Side-chain edits in a nanobody modelled against Neorickettsia thioredoxin

The starting design was a nanobody (VHH) of 112 residues, for which the calculation found no reliable placement on its target, the small redox protein thioredoxin from Neorickettsia. Every structure and every judgement of binding described here was computed, and none was measured.

Target sequence: MDLITELKPTDRIALEDDQLSIVEFYLPTCKACNNFASTYEELAQENQEVKFYKMNVTSSKGESPSQTWKVRAVPTVAVFAGSVSPDNELARILGNKPKETIQRLLEEYKPS

Starting nanobody: EVQLVESGGGLVQAGGSLRLSCVASGIYVRGRAFAWYRQPPGNERDWVATIRAKGTEYADSVKGRFTVSRDNAKNTLYLQMNSLEPEDTATYYCWDILWEIWGQGTLVTVSS

Predicted structure:
């Protein structure tokens, strides 16, 4: 877990434009999210030049993280180059997908 | 609020050229996947082209004649259309793949 950083739904991360980041949106009670955890950890180990985050999208009083980040299903992974903010999302993959599928997404956005 | 606004359509003679613009607001175009579609009069929308972070794809009917590009500073997508044919007559739409947002469209009419 050292390679994966938990974000609060209100966090906005400013990074260099060529820094690739990925965020997993999850719910603590989601079985598919729990089954995905080992895949995500492997991806983080194998792609240490990429910043890996996760975000609990549980709604709370006055806050709807799933609405802010447009999360319609969990787990969802989303890719950012530079700032990690809702208006700067580049792409996403919905559901518990194979490692290779997510790796291809990362390769599409890694700096050339 | 995310919006896409197309412009640059009009009447052009066969063999002519036209460049369409799609201005985005509420999202950045840099690195993000978009598509162009067209709807001929009385028909369904047909896929024309897709632009992704590392590549472009074109429908067979437009390959070699149409080019999709982006201007990140203006937050704008372009569709350059050369060697236009009457069969290219349609309303052209840009489409944000991630959020599935359509623009309002711009009409292109190609006369014989």
């Amino acid at each position: 877990m050292d390679l994966i950083t938990e974000l609060k739904p209100t966090d906005r991360i400013a990074l260099e434009d060529d820094q690739l980041s990925i965020v997993e949106f999850y719910l603590p009670t989601c079985k598919a999210c729990n089954n995905f955890a080992s895949t995500y950890e492997e991806l983080a180990q194998e792609n240490q030049e990429v910043k890996f985050y996760k975000m609990n999208v549980t709604s709370s009083k006055g806050e709807s993280p799933s609405q802010t980040w447009k999360v319609r299903a969990v787990p969802t992974v989303a890719v950012f180059a530079g700032s990690v903010s809702p208006d700067n999302e580049l792409a996403r993959i919905l559901g518990n997908k194979p490692k290779e599928t997510i790796q291809r997404l990362l390769e599409e956005y890694k700096p050339s | 609020e995310v919006q896409l606004v197309e412009s640059g359509g009009g009447l052009v003679q066969a063999g002519g050229s036209l460049r369409l613009s799609c201005v985005a607001s509420g999202i950045y175009v840099r690195g993000r996947a978009f598509a162009w579609y067209r709807q001929p009069p009385g028909n369904e929308r047909d896929w024309v082209a897709t632009i992704r972070a590392k590549g472009t794809e074109y429908a067979d009917s437009v390959k070699g004649r149409f080019t999709v590009s982006r201007d990140n500073a203006k937050n704008t997508l372009y569709l350059q259309m050369n060697s236009l044919e009457p069969e290219d007559t349609a309303t052209y739409y840009c489409w944000d793949i991630l959020w599935e947002i359509w623009g309002q469209g711009t009409l292109v009419t190609v006369s014989s």

Residues are numbered sequentially along each chain, without an antibody numbering scheme. All edits fell in the nanobody's binding loops, CDR1 to CDR3. Each variant was built from and compared with the baseline, the best design up to that point, and its edits were kept only if it did better.

(1) With tyrosine in place of Arg52 in CDR2, the nanobody was a poorer predicted binder. A flexible, positively charged side chain had become a neutral aromatic one, but neither design had a dependable position on the target, so contacts could not explain the difference.

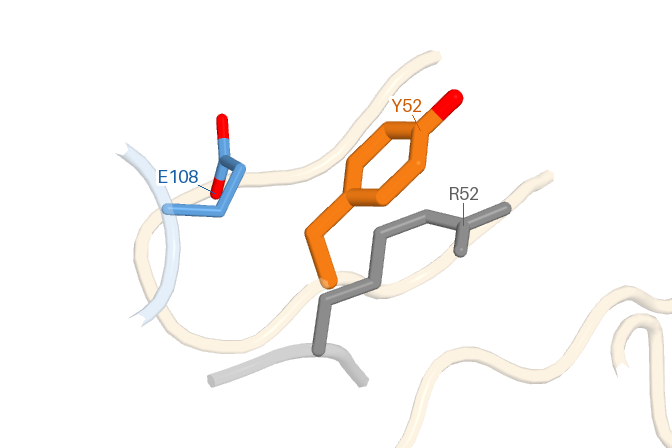
Tyrosine in place of Arg52 near target Glu108, with the old side chain gray, the new one orange and target residues blue, as in all close-ups. Only one of the repeated predictions is pictured each time, with dashes for its possible hydrogen bonds; the discussion ignores those that don't recur across predictions.

(2) Lysine in place of both Gly26 and Arg32 in CDR1, with isoleucine in place of Leu98 in CDR3, was disfavored by the calculation. The edits added a positive charge at 26 while conserving charge at 32 and hydrophobicity at 98. The nanobody's placement remained uncertain.

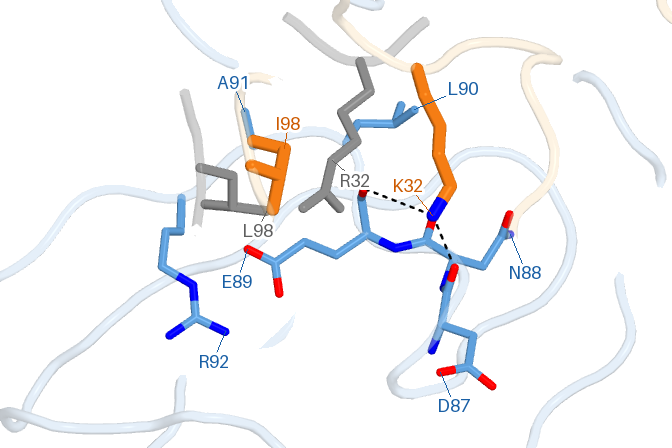
Isoleucine in place of Leu98 and lysine in place of Arg32, with target residues Asp87 through Arg92.

(3) A variant with aspartate in place of Gly31 in CDR1, and lysine in place of Leu98 and arginine in place of Trp99 in CDR3, scored below the baseline. It traded hydrophobic surface for charges, which are generally costly to bury, although no trustworthy complex emerged to test that explanation.

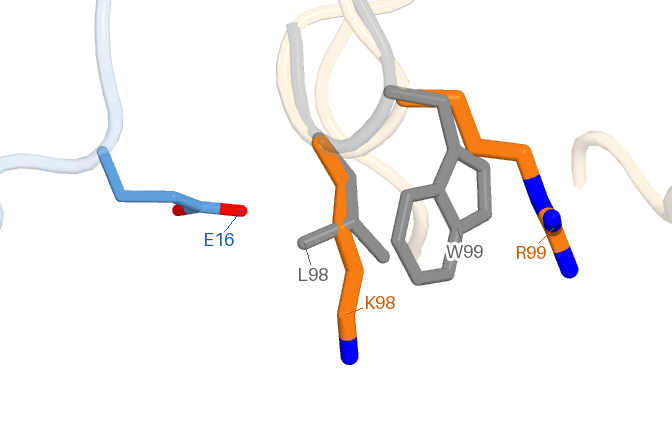
Lysine in place of Leu98 and arginine in place of Trp99, with target Glu16 and the earlier binder superposed on the new pose.

(4) With isoleucine in place of Arg30 in CDR1 and glutamate in place of Lys54 in CDR2, predicted affinity decreased. One positive charge was removed and another reversed, again without a defined interface to interpret.

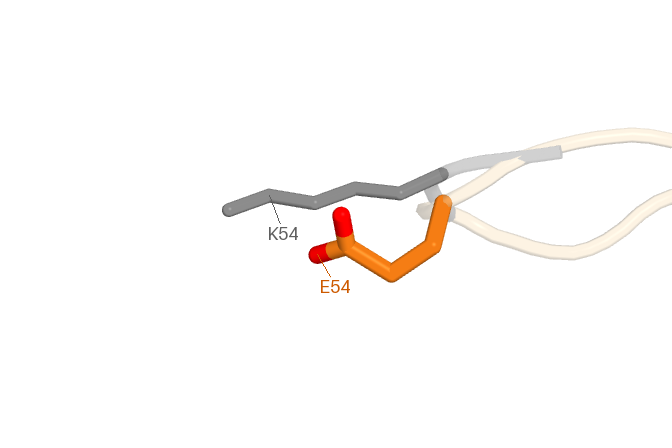
Glutamate in place of Lys54, with the earlier binder superposed on the new pose and no target residue near enough to draw.

(5) Lysine in place of Tyr28 in CDR1 was strongly favored by the calculation, and this variant became the baseline. The nanobody now took a definite position, in which Lys28 formed a backbone-to-backbone hydrogen bond with target Asp87 and rested against Asn88 in the same loop. A positive charge may have suited this acidic neighbourhood, but a backbone bond does not require lysine, so the contacts did not fully explain the gain.

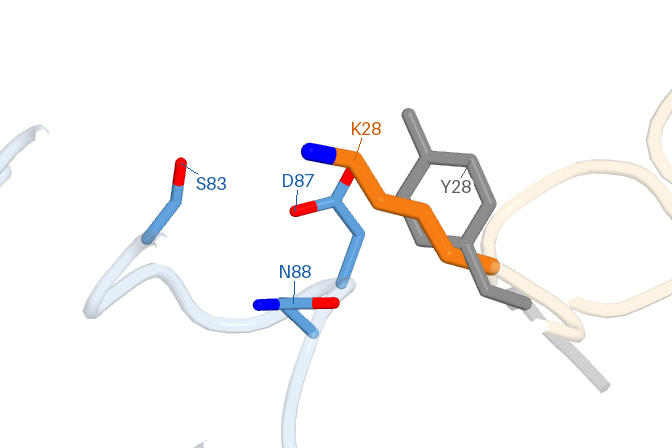
Lysine in place of Tyr28, with target Ser83, Asp87 and Asn88.

(6) Tyrosine in place of Leu98 was computed to be unfavorable. The leucine had lain against target Glu89, Ala91 and Arg92; the longer tyrosine kept Ala91, reached target Leu105 and hydrogen-bonded to Glu108 on a target helix. Elsewhere, the Gly31 backbone gained a hydrogen bond to target Tyr109 and Trp99 gained bonding and packing with target Glu89, while Arg30 lost a salt bridge to target Asp17. The new contacts apparently did not repay those given up.

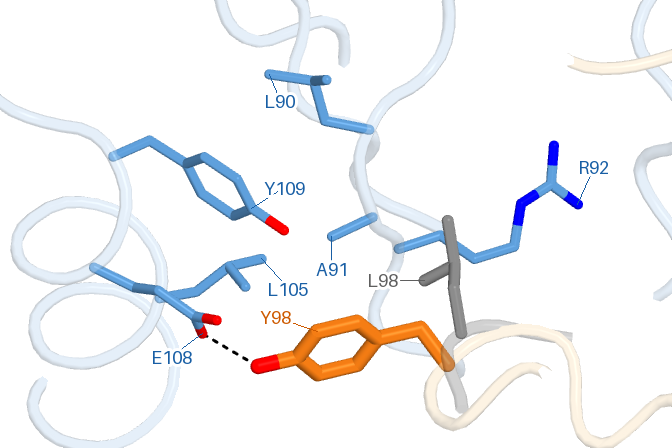
Tyrosine in place of Leu98, with target Leu90 through Arg92, Leu105, Glu108 and Tyr109, the earlier binder superposed on the new pose.

(7) Aspartate in place of Arg30, histidine in place of Arg32 and methionine in place of Leu98 made a far poorer predicted binder, with no reliable placement. Arg30 had paired with target Asp17 and hydrogen-bonded to the target backbone at Asp17 and Ala81, while Arg32 had bonded to it at Glu89. Aspartate could not donate such bonds and may have repelled target Asp17, but its effect was inseparable from the other edits.

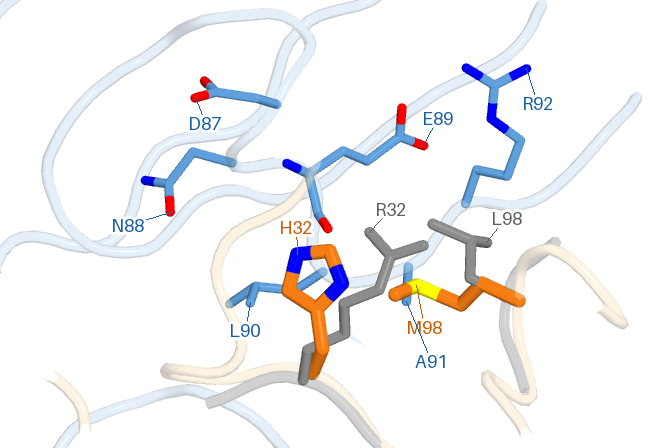
Methionine in place of Leu98 and histidine in place of Arg32, overlaid on the earlier pose with target Asp87 through Arg92.

(8) Leucine in place of Gly31, together with tyrosine in place of Leu98, scored above the baseline, and both edits were carried forward. Glycine had only grazed target Leu90 and Tyr109, whereas Leu31 nestled against Leu90. Tyr98 covered target Leu90, Ala91 and Arg92. Arg32 also met target Leu90, Ile27 met target Asp87, and Trp99 hydrogen-bonded to target Glu89, although the Arg30 salt bridge was lost. Since Tyr98 alone had been disfavored, the gain could be traced to Leu31, probably through hydrophobic packing that glycine could not supply.

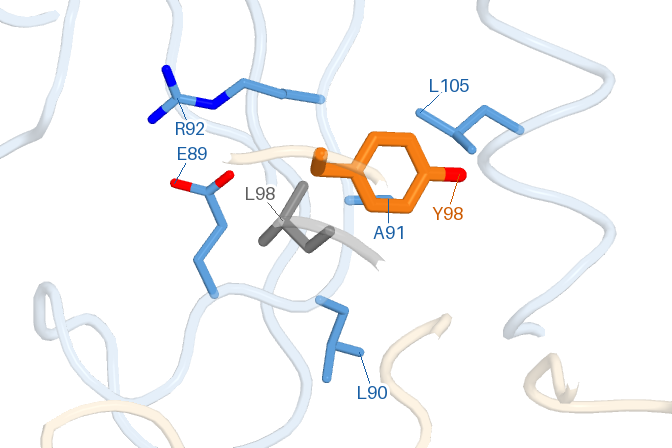
Tyrosine in place of Leu98, with target Glu89 through Arg92 and Leu105.

(9) With threonine in place of Ile27, glutamine in place of Leu31 and asparagine in place of Arg32, predicted affinity decreased sharply. The complex was no longer well defined. Ile27 had touched target Asp87, Leu31 and Arg32 had both lain against target Leu90, and Arg32 had bonded to the target backbone. Neutral polar side chains were presumably a poor collective substitute in this part of CDR1.

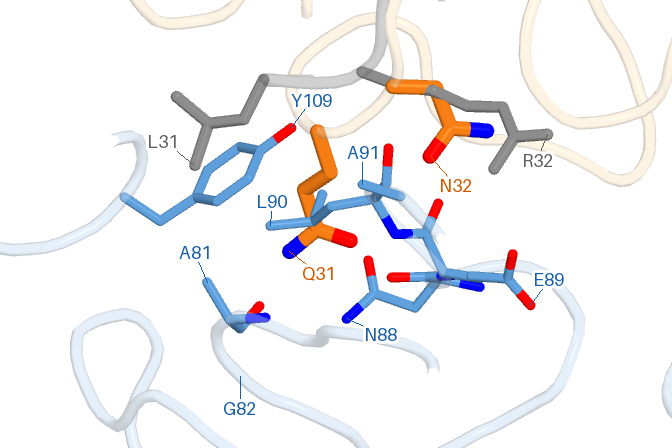
Glutamine in place of Leu31 and asparagine in place of Arg32, overlaid on the earlier pose with target Ala81, Gly82, Asn88 through Ala91 and Tyr109.

(10) Histidine in place of Ala53 in CDR2 was disfavored by the calculation. Both residues sat against target Tyr109, but neighbouring Lys54 exchanged a hydrogen bond to the target backbone at Lys110 for one at Glu108. Lys28 and Arg32 also lost their packing against target Asn88 and Leu90, respectively, suggesting that the bulkier ring had shifted the nanobody.

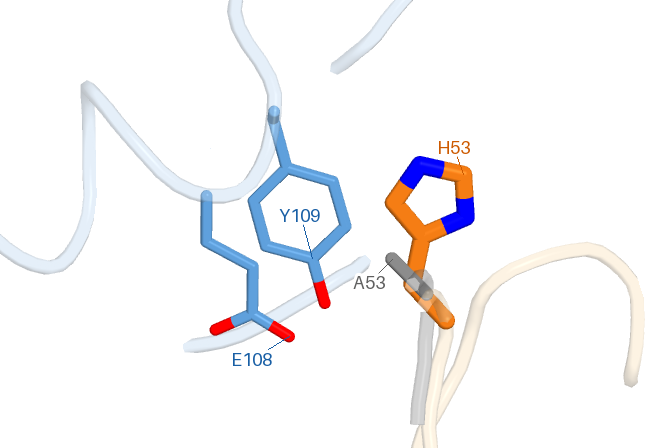
Histidine in place of Ala53, with target Glu108 and Tyr109.

(11) The variant with glycine in place of Arg30 scored far below the baseline. The arginine's hydrogen bond to the backbone of target Ala81 disappeared, and glycine made no lasting contact. Arg52 gained a salt bridge to target Glu108, and Tyr98 reached target Leu105 and Glu108, but both Leu31 and Tyr98 left target Leu90. Arg30 thus appeared to help hold the surrounding interface in position.

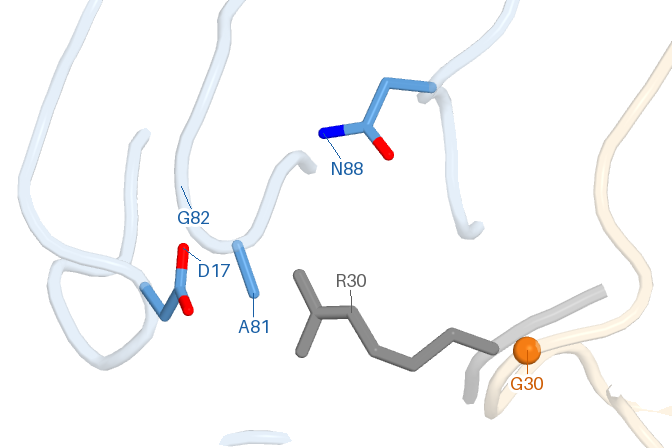
Glycine in place of Arg30, with target Asp17, Ala81, Gly82 and Asn88.

(12) The combination of histidine in place of Lys28, alanine in place of Lys54 and lysine in place of Ile101 was computed to be unfavorable. His28 kept the lysine's contacts and added a hydrogen bond to target Asn88, and position 101 in CDR3 had no consistent partner either way. Ala54, however, gave up hydrogen bonds to the target backbone at Glu107 and Lys110, and packing against Glu108. Arg52 and Tyr98 gained the same contacts as in the preceding variant, while Tyr98 left target Leu90 and Arg92 and Ile27 left target Asp87. Losing Lys54 was a plausible but unisolated cause.

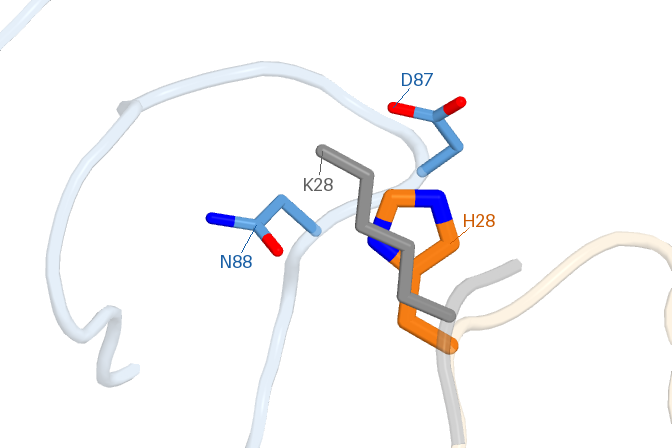
Histidine in place of Lys28, with target Asp87 and Asn88.

(13) Glutamine in place of Arg30 gave a much poorer predicted binder. Shorter and uncharged, it lost the bond to target Ala81 and merely brushed target Leu90. Arg32 and Tyr98 both came away from that leucine, and Tyr98 also from target Arg92. Polarity alone seemed insufficient at position 30.

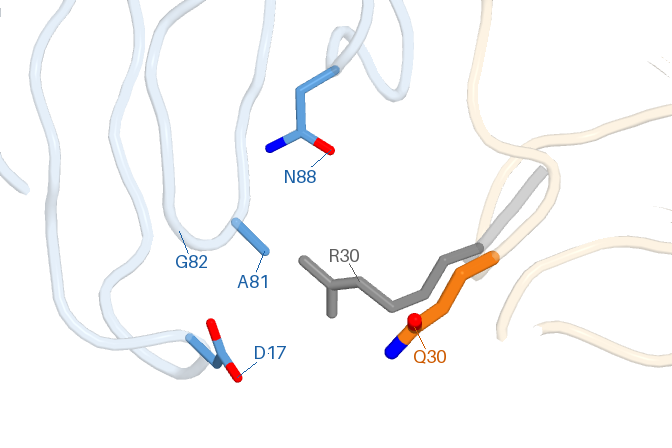
Glutamine in place of Arg30, with target Asp17, Ala81, Gly82 and Asn88.

(14) With isoleucine in place of Leu31 and serine in place of Tyr98, predicted affinity decreased. Ile31 still met target Leu90, whereas Ser98 replaced the tyrosine's packing along the target strand with a hydrogen bond to its backbone at Arg92. The lost surface may have outweighed that bond, although isoleucine's different branching could also have mattered.

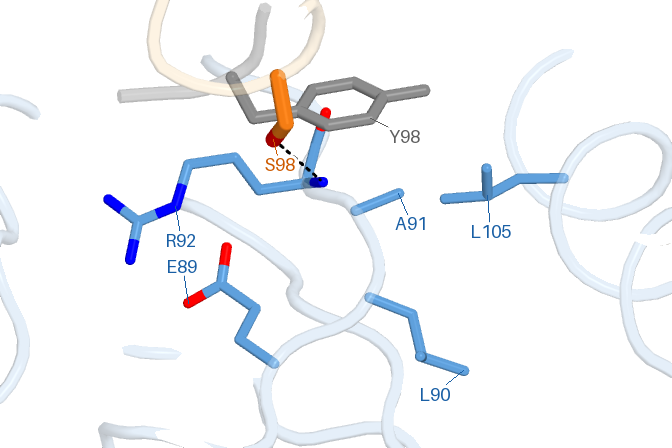
Serine in place of Tyr98, with target Glu89 through Arg92 and Leu105.

(15) Tyrosine in place of Lys28, valine in place of Ile97 and leucine in place of Tyr98 made a better predicted binder, which became the baseline. Tyr28 retained the backbone bond to target Asp87 and the packing against Asp87 and Asn88, so these did not depend on a positive charge. Leu98 again lay against target Glu89, Ala91 and Arg92, while its CDR3 neighbour at 97 made no persistent contact before or after. The packing of Ile27 and Arg32 and the hydrogen bond from Trp99 were lost. The result agreed with the preference for Leu98 in variant 6, but no single edit could be credited.

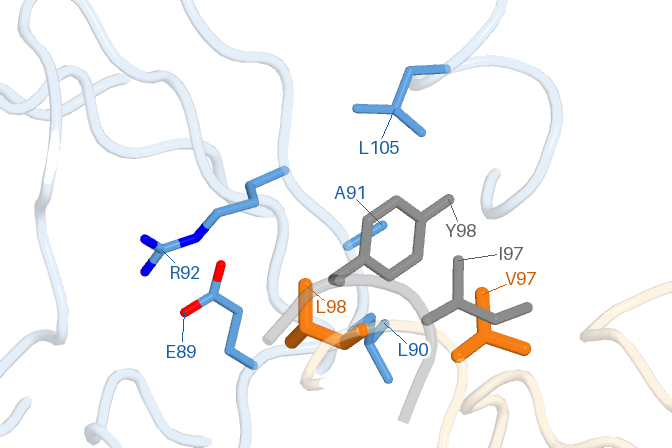
Leucine in place of Tyr98 and valine in place of Ile97, with target Glu89 through Arg92 and Leu105.

(16) Valine in place of Ile27, tyrosine in place of Arg32 and methionine in place of Leu98 were together strongly disfavored, and the calculation no longer settled on a placement. Ile27 had only skimmed target Asp87, so losing the Arg32 bond to the backbone of target Glu89, or the fit of Leu98 beside it, seemed the likelier cause.

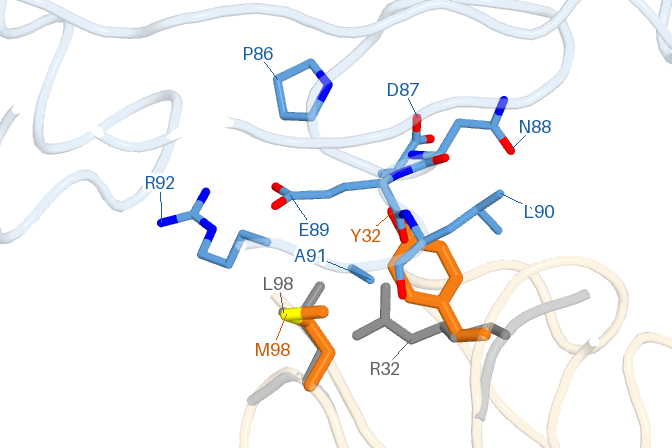
Methionine in place of Leu98 and tyrosine in place of Arg32, overlaid on the earlier pose with target Pro86 through Arg92.

(17) Tyrosine in place of Ala53 scored far below the baseline. Alanine had fitted against target Tyr109, whereas the tyrosine variant could not be reliably positioned. Together with the milder loss for histidine, this suggested a site with little room for a ring.

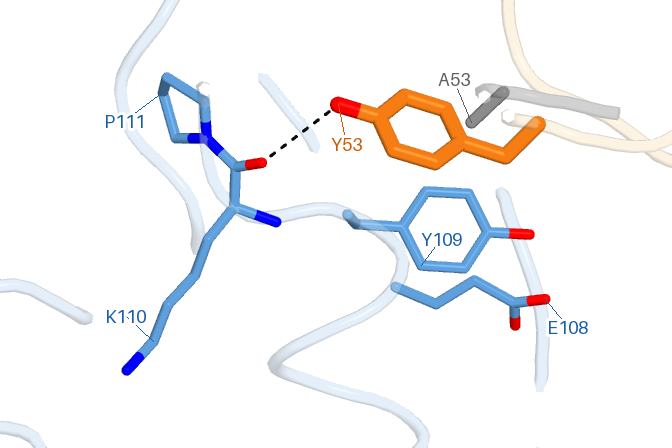
Tyrosine in place of Ala53, with target Glu108, Tyr109, Lys110 and Pro111.

(18) With histidine in place of both Arg32 and Leu98, and serine in place of Trp99, predicted affinity fell steeply. Trp99 had rested against target Lys70 and Arg92, whose long, positively charged side chains can suit an aromatic face. Removing it along with the Arg32 hydrogen bond and the Leu98 packing left no credible complex, and each edit's share was unknown.

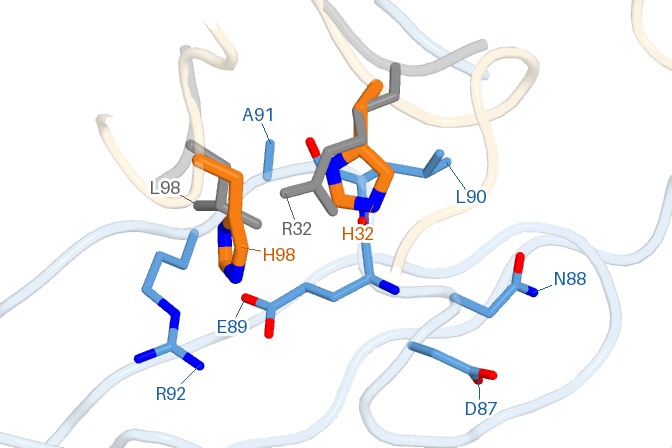
Histidine in place of both Leu98 and Arg32, overlaid on the earlier pose with target Asp87 through Arg92.

(19) Asparagine in place of Arg30 was computed to be unfavorable. Like glutamine, it lost the hydrogen bond to the backbone of target Ala81 and made only glancing contact with target Leu90, probably because it lacked arginine's reach.

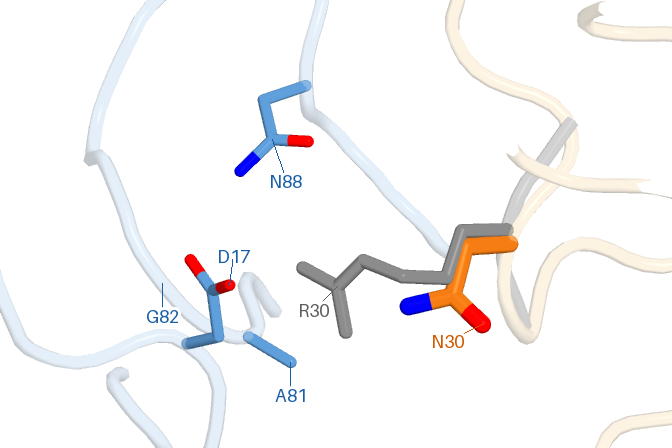
Asparagine in place of Arg30, with target Asp17, Ala81, Gly82 and Asn88.

The best design overall was variant 15: EVQLVESGGGLVQAGGSLRLSCVASGIYVRLRAFAWYRQPPGNERDWVATIRAKGTEYADSVKGRFTVSRDNAKNTLYLQMNSLEPEDTATYYCWDVLWEIWGQGTLVTVSS

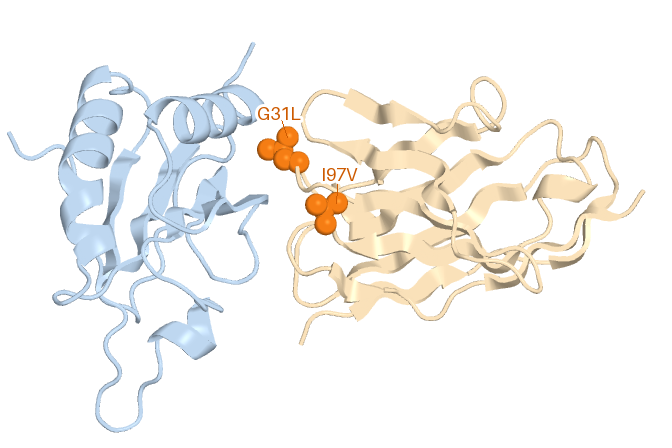
The whole final complex, with the target pale blue, the nanobody pale orange and the side chains that differ from the start as orange spheres.

This design had a confidently modelled interface and was a far better predicted binder than the start. Because positions 28 and 98 had reverted, it differed only by leucine in place of Gly31 and valine in place of Ile97.

The predictions favored a binder that covered the target's loop and strand from Asp87 to Arg92, with leucine at 31 against target Leu90, leucine at 98 over target Ala91 and Arg92, and tryptophan at 99 beside target Lys70 and Arg92. Position 28 bonded through its backbone and accommodated lysine or tyrosine, depending on the other residues. Around this packing, long basic side chains hydrogen-bonded to the target backbone: Arg30 to Ala81, Arg32 to Glu89, and Lys54 to Glu107 and Lys110. Position 53 was best kept small against target Tyr109.

The predictions argued most directly against shortening Arg30 or placing a ring at 53. Variants that replaced Arg32, Lys54 or Trp99, or put serine, histidine or lysine at 98, were also disfavored, although those edits were only examined in combination with others.